# Reading a nanobody's interface with TsaE

The target is the bacterial tRNA threonylcarbamoyladenosine biosynthesis protein TsaE.

Target sequence: MSTRTEISSVSPEETEAAGERLGRALRPGAVVALTGELGAGKTCFIQGLVRGLGAAVRATSPTFVLVNQYKGRVPIHHVDAYRTQSLTEMIDLGLLELMSGEGVTLIEWADKLRSLLPPDAIHVSIRGVGDEPRQITIHLS

Starting nanobody, numbered sequentially along the chain: DVQLQASGGGSVQAGGSLRLSCVASQNLSDHDKLGWYRQVPGSQRERVALIFGDITFYAGSVEGRFTISRDNAKNSIYLQMNNLKPEDSAVYYCRAQDNGGYWGQGTQVTVSS

A model of the two together, with the target as the first chain:
Amino acid sequence: MSTRTEISSVSPEETEAAGERLGRALRPGAVVALTGELGAGKTCFIQGLVRGLGAAVRATSPTFVLVNQYKGRVPIHHVDAYRTQSLTEMIDLGLLELMSGEGVTLIEWADKLRSLLPPDAIHVSIRGVGDEPRQITIHLS
Amino acid sequence: DVQLQASGGGSVQAGGSLRLSCVASQNLSDHDKLGWYRQVPGSQRERVALIFGDITFYAGSVEGRFTISRDNAKNSIYLQMNNLKPEDSAVYYCRAQDNGGYWGQGTQVTVSS
């Protein structure tokens, strides 16, 4: 049982605004799984999500550290799976515990972690690169 | 314990329109995932539309033809159904996704060719 929405974006500002709309609706325990090519705008969308969750700080990519933490109306766990080589690495970092807690977990490059994601995870794919418009698809299962 | 009452069904010819309404027994919030579902006898219920925050989601079979909306002040959600097809004939239900699995009464939509 699956529904989706598509949002066209012609700028980083529109991509961030789309993320902010979703972020304003999220509840504690939500997991948002992002996919898309390098440069598609995943971090830009996450900047919106973090602002929509009420955080005062701007999200930055956690590629080297794998997880950044922010605080909005709930704790925010910003995960980047780009450099991970195994599901075991992410389990050892406590990903399952983060996703089952009262915070919100936002995952870049989530296709690498598909088997770990909860069935109610919100899936966001961003297509497009360079100067082209982006197509943002959000799936709710 | 939360009850949602759907209404506005009826019979129309293909190409016609109907507007369904659903009233909740308790206050709705922007954090609720509110949806319209339909069921044909012998099949499982299919979610056709959902609203979450200010973002609307649709099944592919109704995209471009159906529009979900909500009015939190009236504790209501709506489904505008345009360009109806015989395949849209079903009992339609509304439900908050987080309401513990309770279904309200459905409303029959029948589209004749």

All the complexes here are computer models, so structures and binding outcomes alike are predicted rather than measured.

## CDR2 and the neighbouring loops

Does the binder gain or lose affinity with Thr56Leu? It gains a great deal of predicted affinity and becomes the running best. Both residues hydrogen-bond to target Thr5 through their backbone, and binder His31 actually loses its contacts with target Ala25 and Arg27. The contacts do not explain this gain.

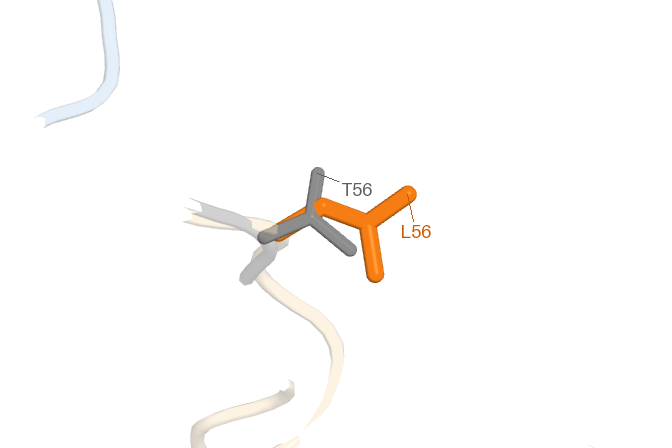
Thr56Leu, with no target residue near enough to draw; close-ups show the old side chain in gray, the new in orange and target residues in blue. Here and below, any dashes link polar atoms that lie close in one sampled model; a bond that most other predictions lack is treated as absent in the text.

Consider Phe52Leu: does it raise, lower or preserve binding? It raises predicted binding and is carried forward. Phenylalanine lies against target Leu22, Ala25, Leu26, Ile122 and Leu140. Leucine reaches only Ala25 and Leu140, but binder Leu50 now meets target Leu140 too. Perhaps the smaller side chain lets CDR2 settle more comfortably onto this hydrophobic patch.

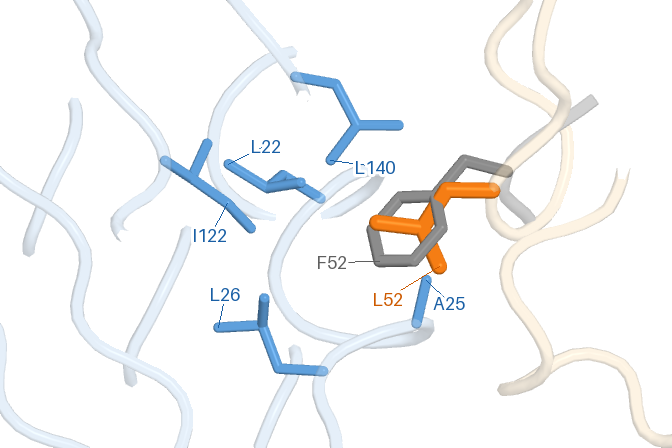
Phe52Leu with target Leu22, Ala25, Leu26, Ile122 and Leu140.

Following Asp32Phe/Phe57Met/Ala59Gln, how does the binder compare with the running best? It is predicted to bind far worse, and cannot be placed reliably on the target. The step removes both the Asp32 salt bridge to target Arg27 and the Phe57 ring that covers target Thr3, Arg4, Thr5, Ile138 and Leu140. It also enlarges Ala59, which only grazes the target. Any of the three could contribute.

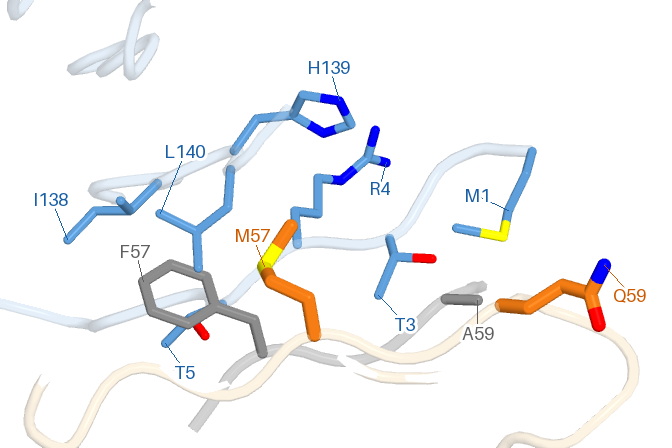
Phe57Met and Ala59Gln with target residues including Thr3, Arg4, Thr5, Ile138 and Leu140.

If the binder carried Asp32Gly/Leu52Ile/Asp98Ser, would binding get stronger? No, it is predicted to weaken sharply. Both aspartates form salt bridges with target Arg27, whereas their replacements make no lasting contact. Ile52 keeps target Leu140 but loses Ala25. The lost charge pairing is a plausible cause, though this step does not isolate it.

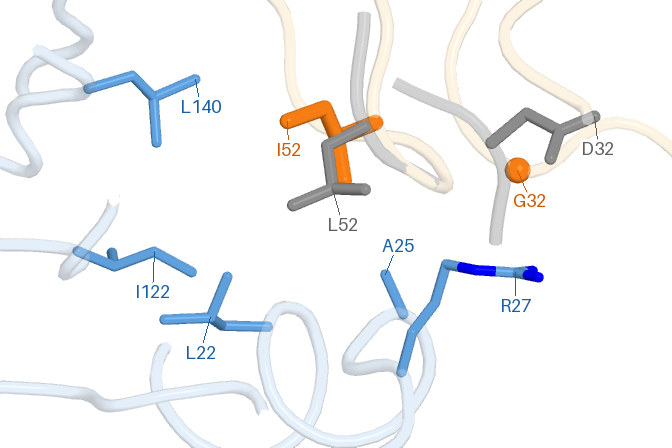
Leu52Ile and Asp32Gly with target Leu22, Ala25, Arg27, Ile122 and Leu140.

What happens to binding if we go with Gly53Leu? Predicted binding gets much weaker, with no dependable bound arrangement. Gly53 just brushes Ala25 on the target's helix. There may be no room for a side chain here, or the CDR2 turn may need glycine's backbone freedom.

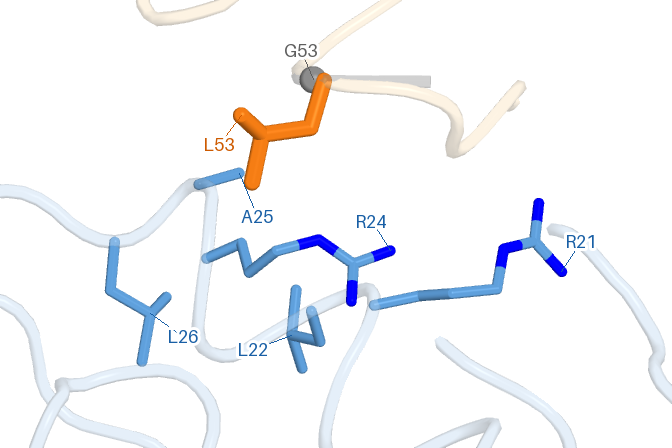
Gly53Leu laid onto the earlier pose, with target Arg21, Leu22, Arg24, Ala25 and Leu26.

## Around the target's C-terminus

Does the Lys33Tyr variant gain or lose affinity against the running best? It loses affinity in the prediction. Lys33 rests on target Leu140 and hydrogen-bonds to the backbone of Ser141, the target's last residue. Tyrosine keeps the packing without the bond, and binder Leu52 slips off target Leu140. Lysine's positive tip probably suits the end of the chain.

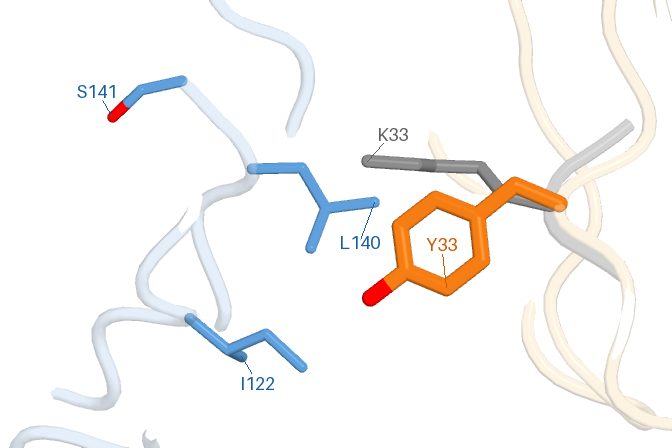
Lys33Tyr with target Ile122, Leu140 and Ser141.

Take Leu50Val: is binding raised, lowered or preserved? Predicted binding is preserved, and Leu50 stays. Valine still touches target Leu140. Binder Leu52 loses that contact while binder Arg47 gains hydrogen bonds to target Thr3 and Leu140, so small adjustments may cancel out.

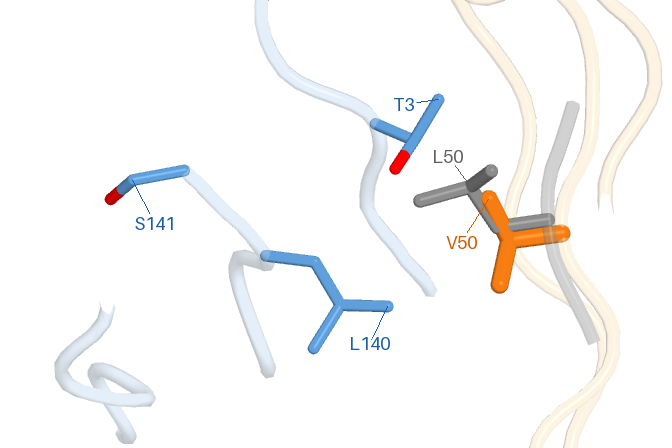
Leu50Val with target Thr3, Leu140 and Ser141.

After Lys33Leu, how does the binder measure up to the running best? It binds far worse in the model, which finds no convincing placement. Leucine is hydrophobic, like lysine's stem, but has no amine to offer target Ser141. As with tyrosine, the result suggests that packing alone is not enough here.

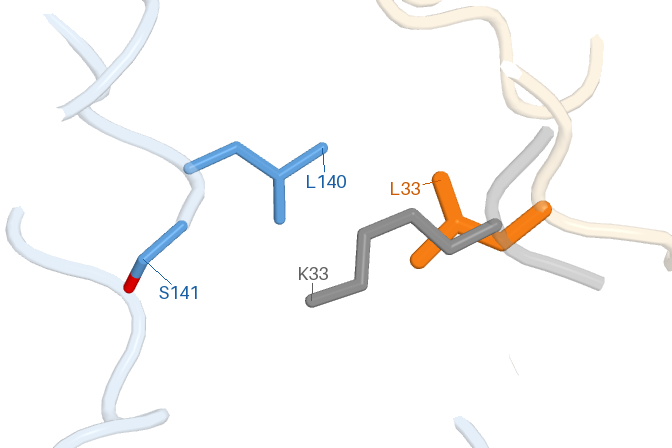
Lys33Leu laid onto the earlier pose, with target Leu140 and Ser141.

Would Asp30Phe/His31Glu/Lys33Trp strengthen binding? No, predicted binding weakens greatly. The binder shifts, and Trp33 lands on another surface, at target Leu96, Ser115, Leu116, Leu117 and Pro119. Glu31 lacks histidine's contacts with target Ala25 and Arg27, and position 30 has no stable partner before or after. Binder Leu50 and Asp98 also let go of target Leu140 and Arg27, respectively. The new contacts apparently cannot replace the old.

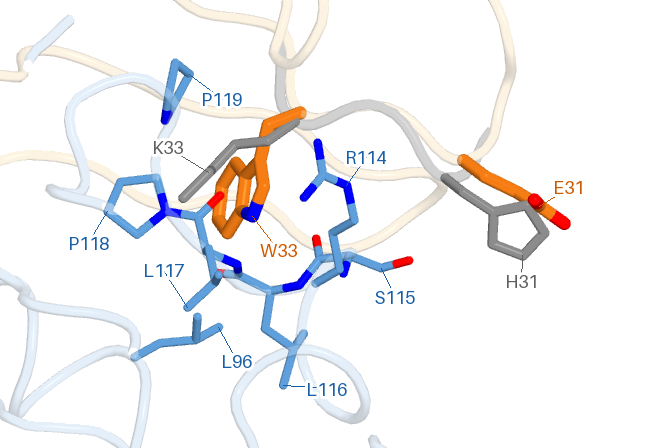
Lys33Trp and His31Glu, with the old binder laid onto the new pose, near target Leu96 and Arg114 through Pro119.

## The target's first strand and adjoining helix

What does Phe57Pro do to binding? It makes predicted binding much weaker. Proline still touches target Thr3, Arg4 and Leu140, but not Thr5 or Ile138, and the backbone bond from binder Leu56 to target Thr5 disappears. Proline probably both underfills the site and distorts the pairing of the strands.

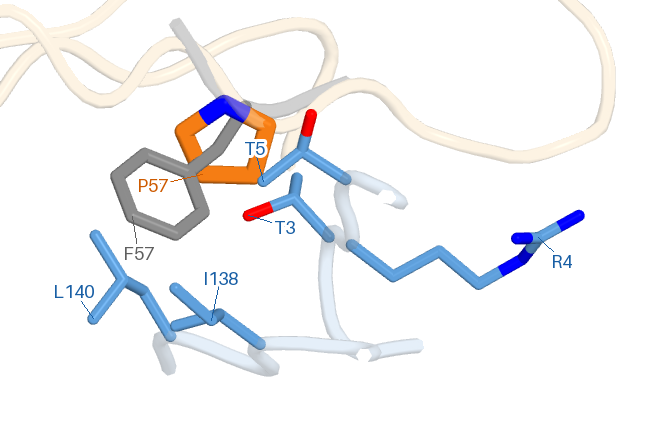
Phe57Pro with target Thr3, Arg4, Thr5, Ile138 and Leu140.

Is affinity gained or lost with Leu28Phe/Ile55Phe/Asn99Ser? Neither: predicted affinity is about the same, and the running best stands. Phe55 keeps isoleucine's contacts with target Thr5, Arg21 and Leu22 and adds Ile7 and Ile138. Binder positions 28 and 99 make no lasting contact in either form. Touching more of the target need not improve a design.

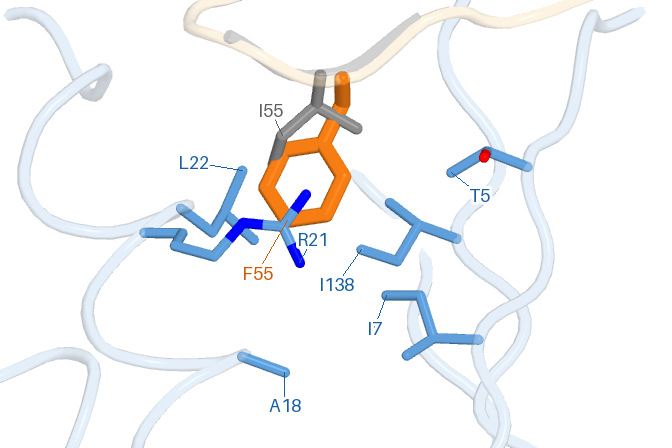
Ile55Phe with target Thr5, Ile7, Ala18, Arg21, Leu22 and Ile138.

Now consider Tyr58Asn: does it raise, lower or preserve binding? It preserves computed binding and is not kept. Position 58 bonds to target Arg4 backbone to backbone, which either residue can do.

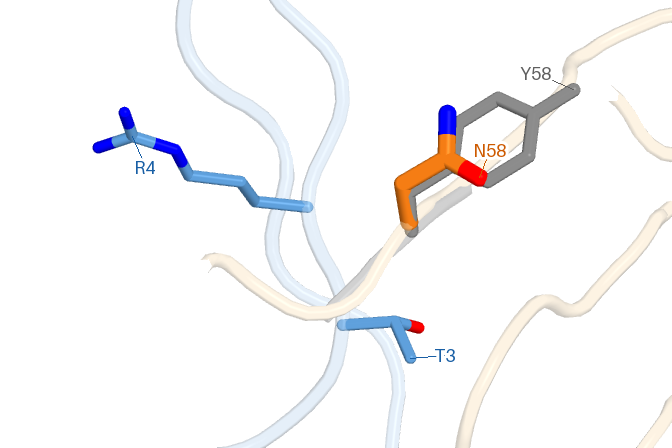
Tyr58Asn with target Thr3 and Arg4.

Following Ile55Val/Tyr58Lys/Asp98Tyr, how does the binder compare? It is predicted to bind worse than the running best. The shorter Val55 keeps target Arg21 but loses Thr5 and Leu22, and Tyr98 leans on target Arg27 without a salt bridge. Lys58 retains the backbone bond, although binder Glu63 loses its salt bridge to target Arg4. These losses arrive together, so none can be singled out.

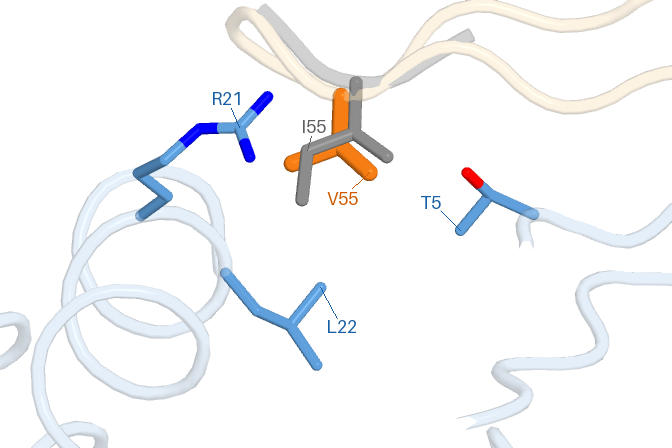
Ile55Val with target Thr5, Arg21 and Leu22.

If the binder carried Phe57Tyr, would it bind more strongly? No, it is expected to bind far more weakly, and no trustworthy pose emerges. Phenylalanine sits between the target's first strand and its Ile138 and Leu140. Tyrosine adds just a hydroxyl, which may clash there or be buried without a partner.

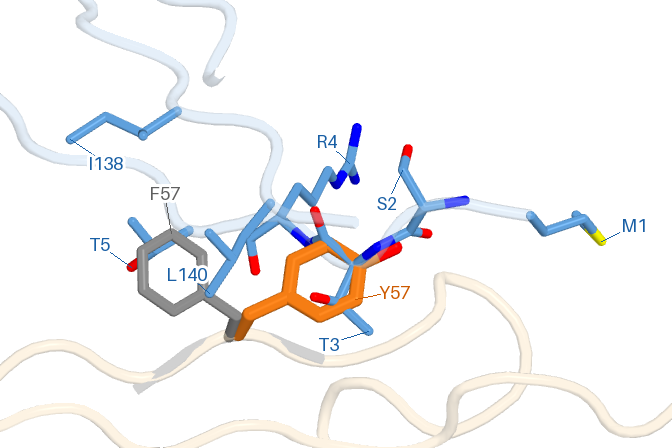
Phe57Tyr laid onto the earlier pose, with target Met1 through Thr5, Ile138 and Leu140.

## The edges of the site

What happens if we go with Asp30Trp/Tyr58Lys/Asp98Pro? Predicted binding improves, and all three substitutions enter the running best. Trp30 skims target Arg24 and Ala25, where aspartate has no stable contact. Lys58 keeps the backbone bond to target Arg4, and Pro98 trades a salt bridge with target Arg27 for packing against it. Proline may stiffen CDR3, or tryptophan may shield the helix, but neither is tested alone.

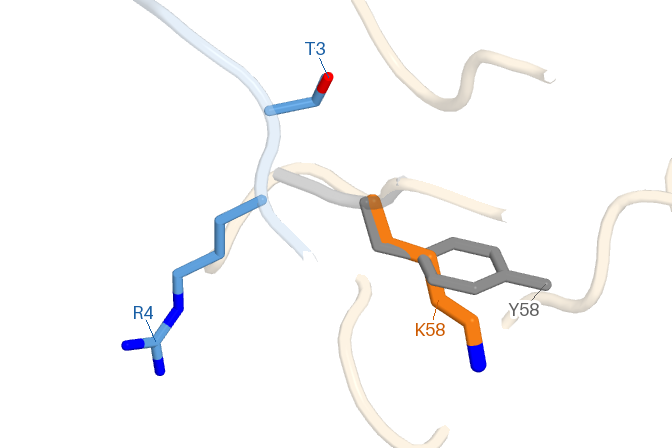
Tyr58Lys with target Thr3 and Arg4.

Does Lys58Asn gain or lose affinity relative to this running best? Neither: modelled affinity is conserved, and lysine stays. The backbone bond to target Arg4 persists, and the result suggests that lysine is not the source of the preceding gain.

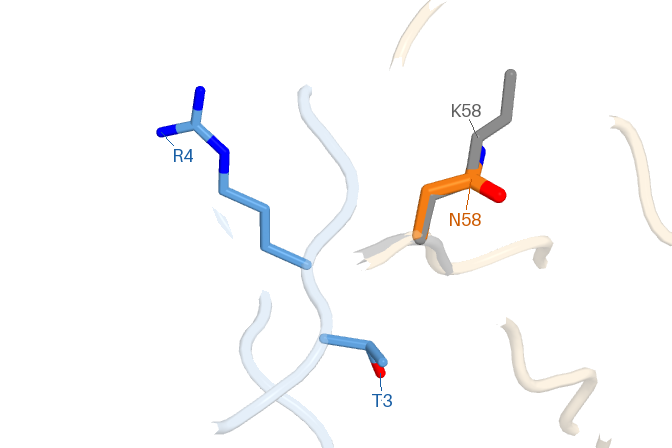
Lys58Asn with target Thr3 and Arg4.

And Lys58Leu: does binding rise, fall or hold? It holds in the prediction, so the running best is unchanged. The bond to target Arg4 survives again, though binder Leu50 loses touch with target Thr3. Aromatic, polar, charged and aliphatic side chains all seem acceptable here.

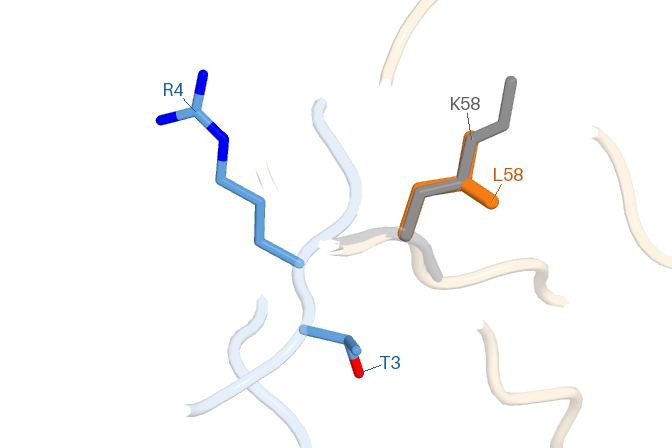
Lys58Leu with target Thr3 and Arg4.

With Ile55Phe alone, how does the binder compare with the running best? It is predicted to bind comparably, and Ile55 stays. The ring again adds target Ile7 and Ile138, but binder His31, Leu50 and Asp54 each give up a contact, which may offset the extra packing.

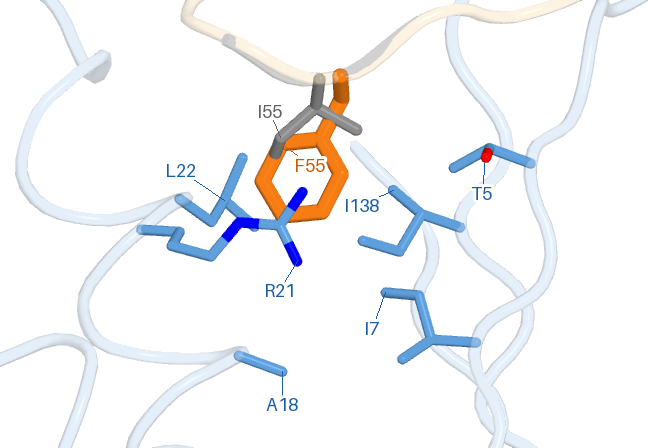
Ile55Phe with target Thr5, Ile7, Ala18, Arg21, Leu22 and Ile138.

## The whole interface

The best design carries Asp30Trp/Phe52Leu/Thr56Leu/Tyr58Lys/Asp98Pro. It is predicted to bind far better than the starting nanobody, with a confidently modelled interface.

Final sequence: DVQLQASGGGSVQAGGSLRLSCVASQNLSWHDKLGWYRQVPGSQRERVALILGDILFKAGSVEGRFTISRDNAKNSIYLQMNNLKPEDSAVYYCRAQPNGGYWGQGTQVTVSS

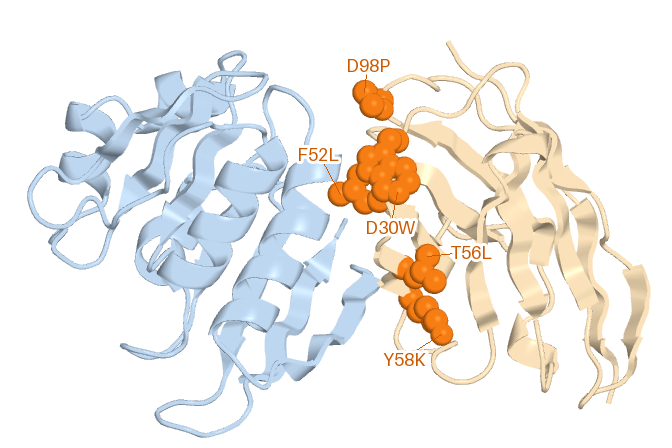
The final complex, with the target pale blue, the binder pale orange and the side chains that differ from the start as orange spheres.

So what does TsaE want from a binder? The predictions favor a CDR2 that pairs with target Arg4 and Thr5 through the backbone of positions 58 and 56. Position 58 accepts varied side chains, while 56 prefers leucine to threonine for reasons the contacts do not reveal. Hydrophobic residues cover the patch around target Leu22, Ile138 and Leu140: phenylalanine at 57, leucine rather than phenylalanine at 52, leucine or valine at 50, and isoleucine or phenylalanine at 55.

Around that core, the favored design has Lys33 reaching target Ser141, Glu63 pairing with target Arg4, and Asp32 pairing with target Arg27. The second acid, at 98, can give way to proline, at least alongside Trp30 and Lys58. The predictions argue against proline or tyrosine at 57, leucine in place of Gly53, and bulky uncharged replacements for Lys33. Less certainly, they also argue against removing both acidic partners of target Arg27 at once.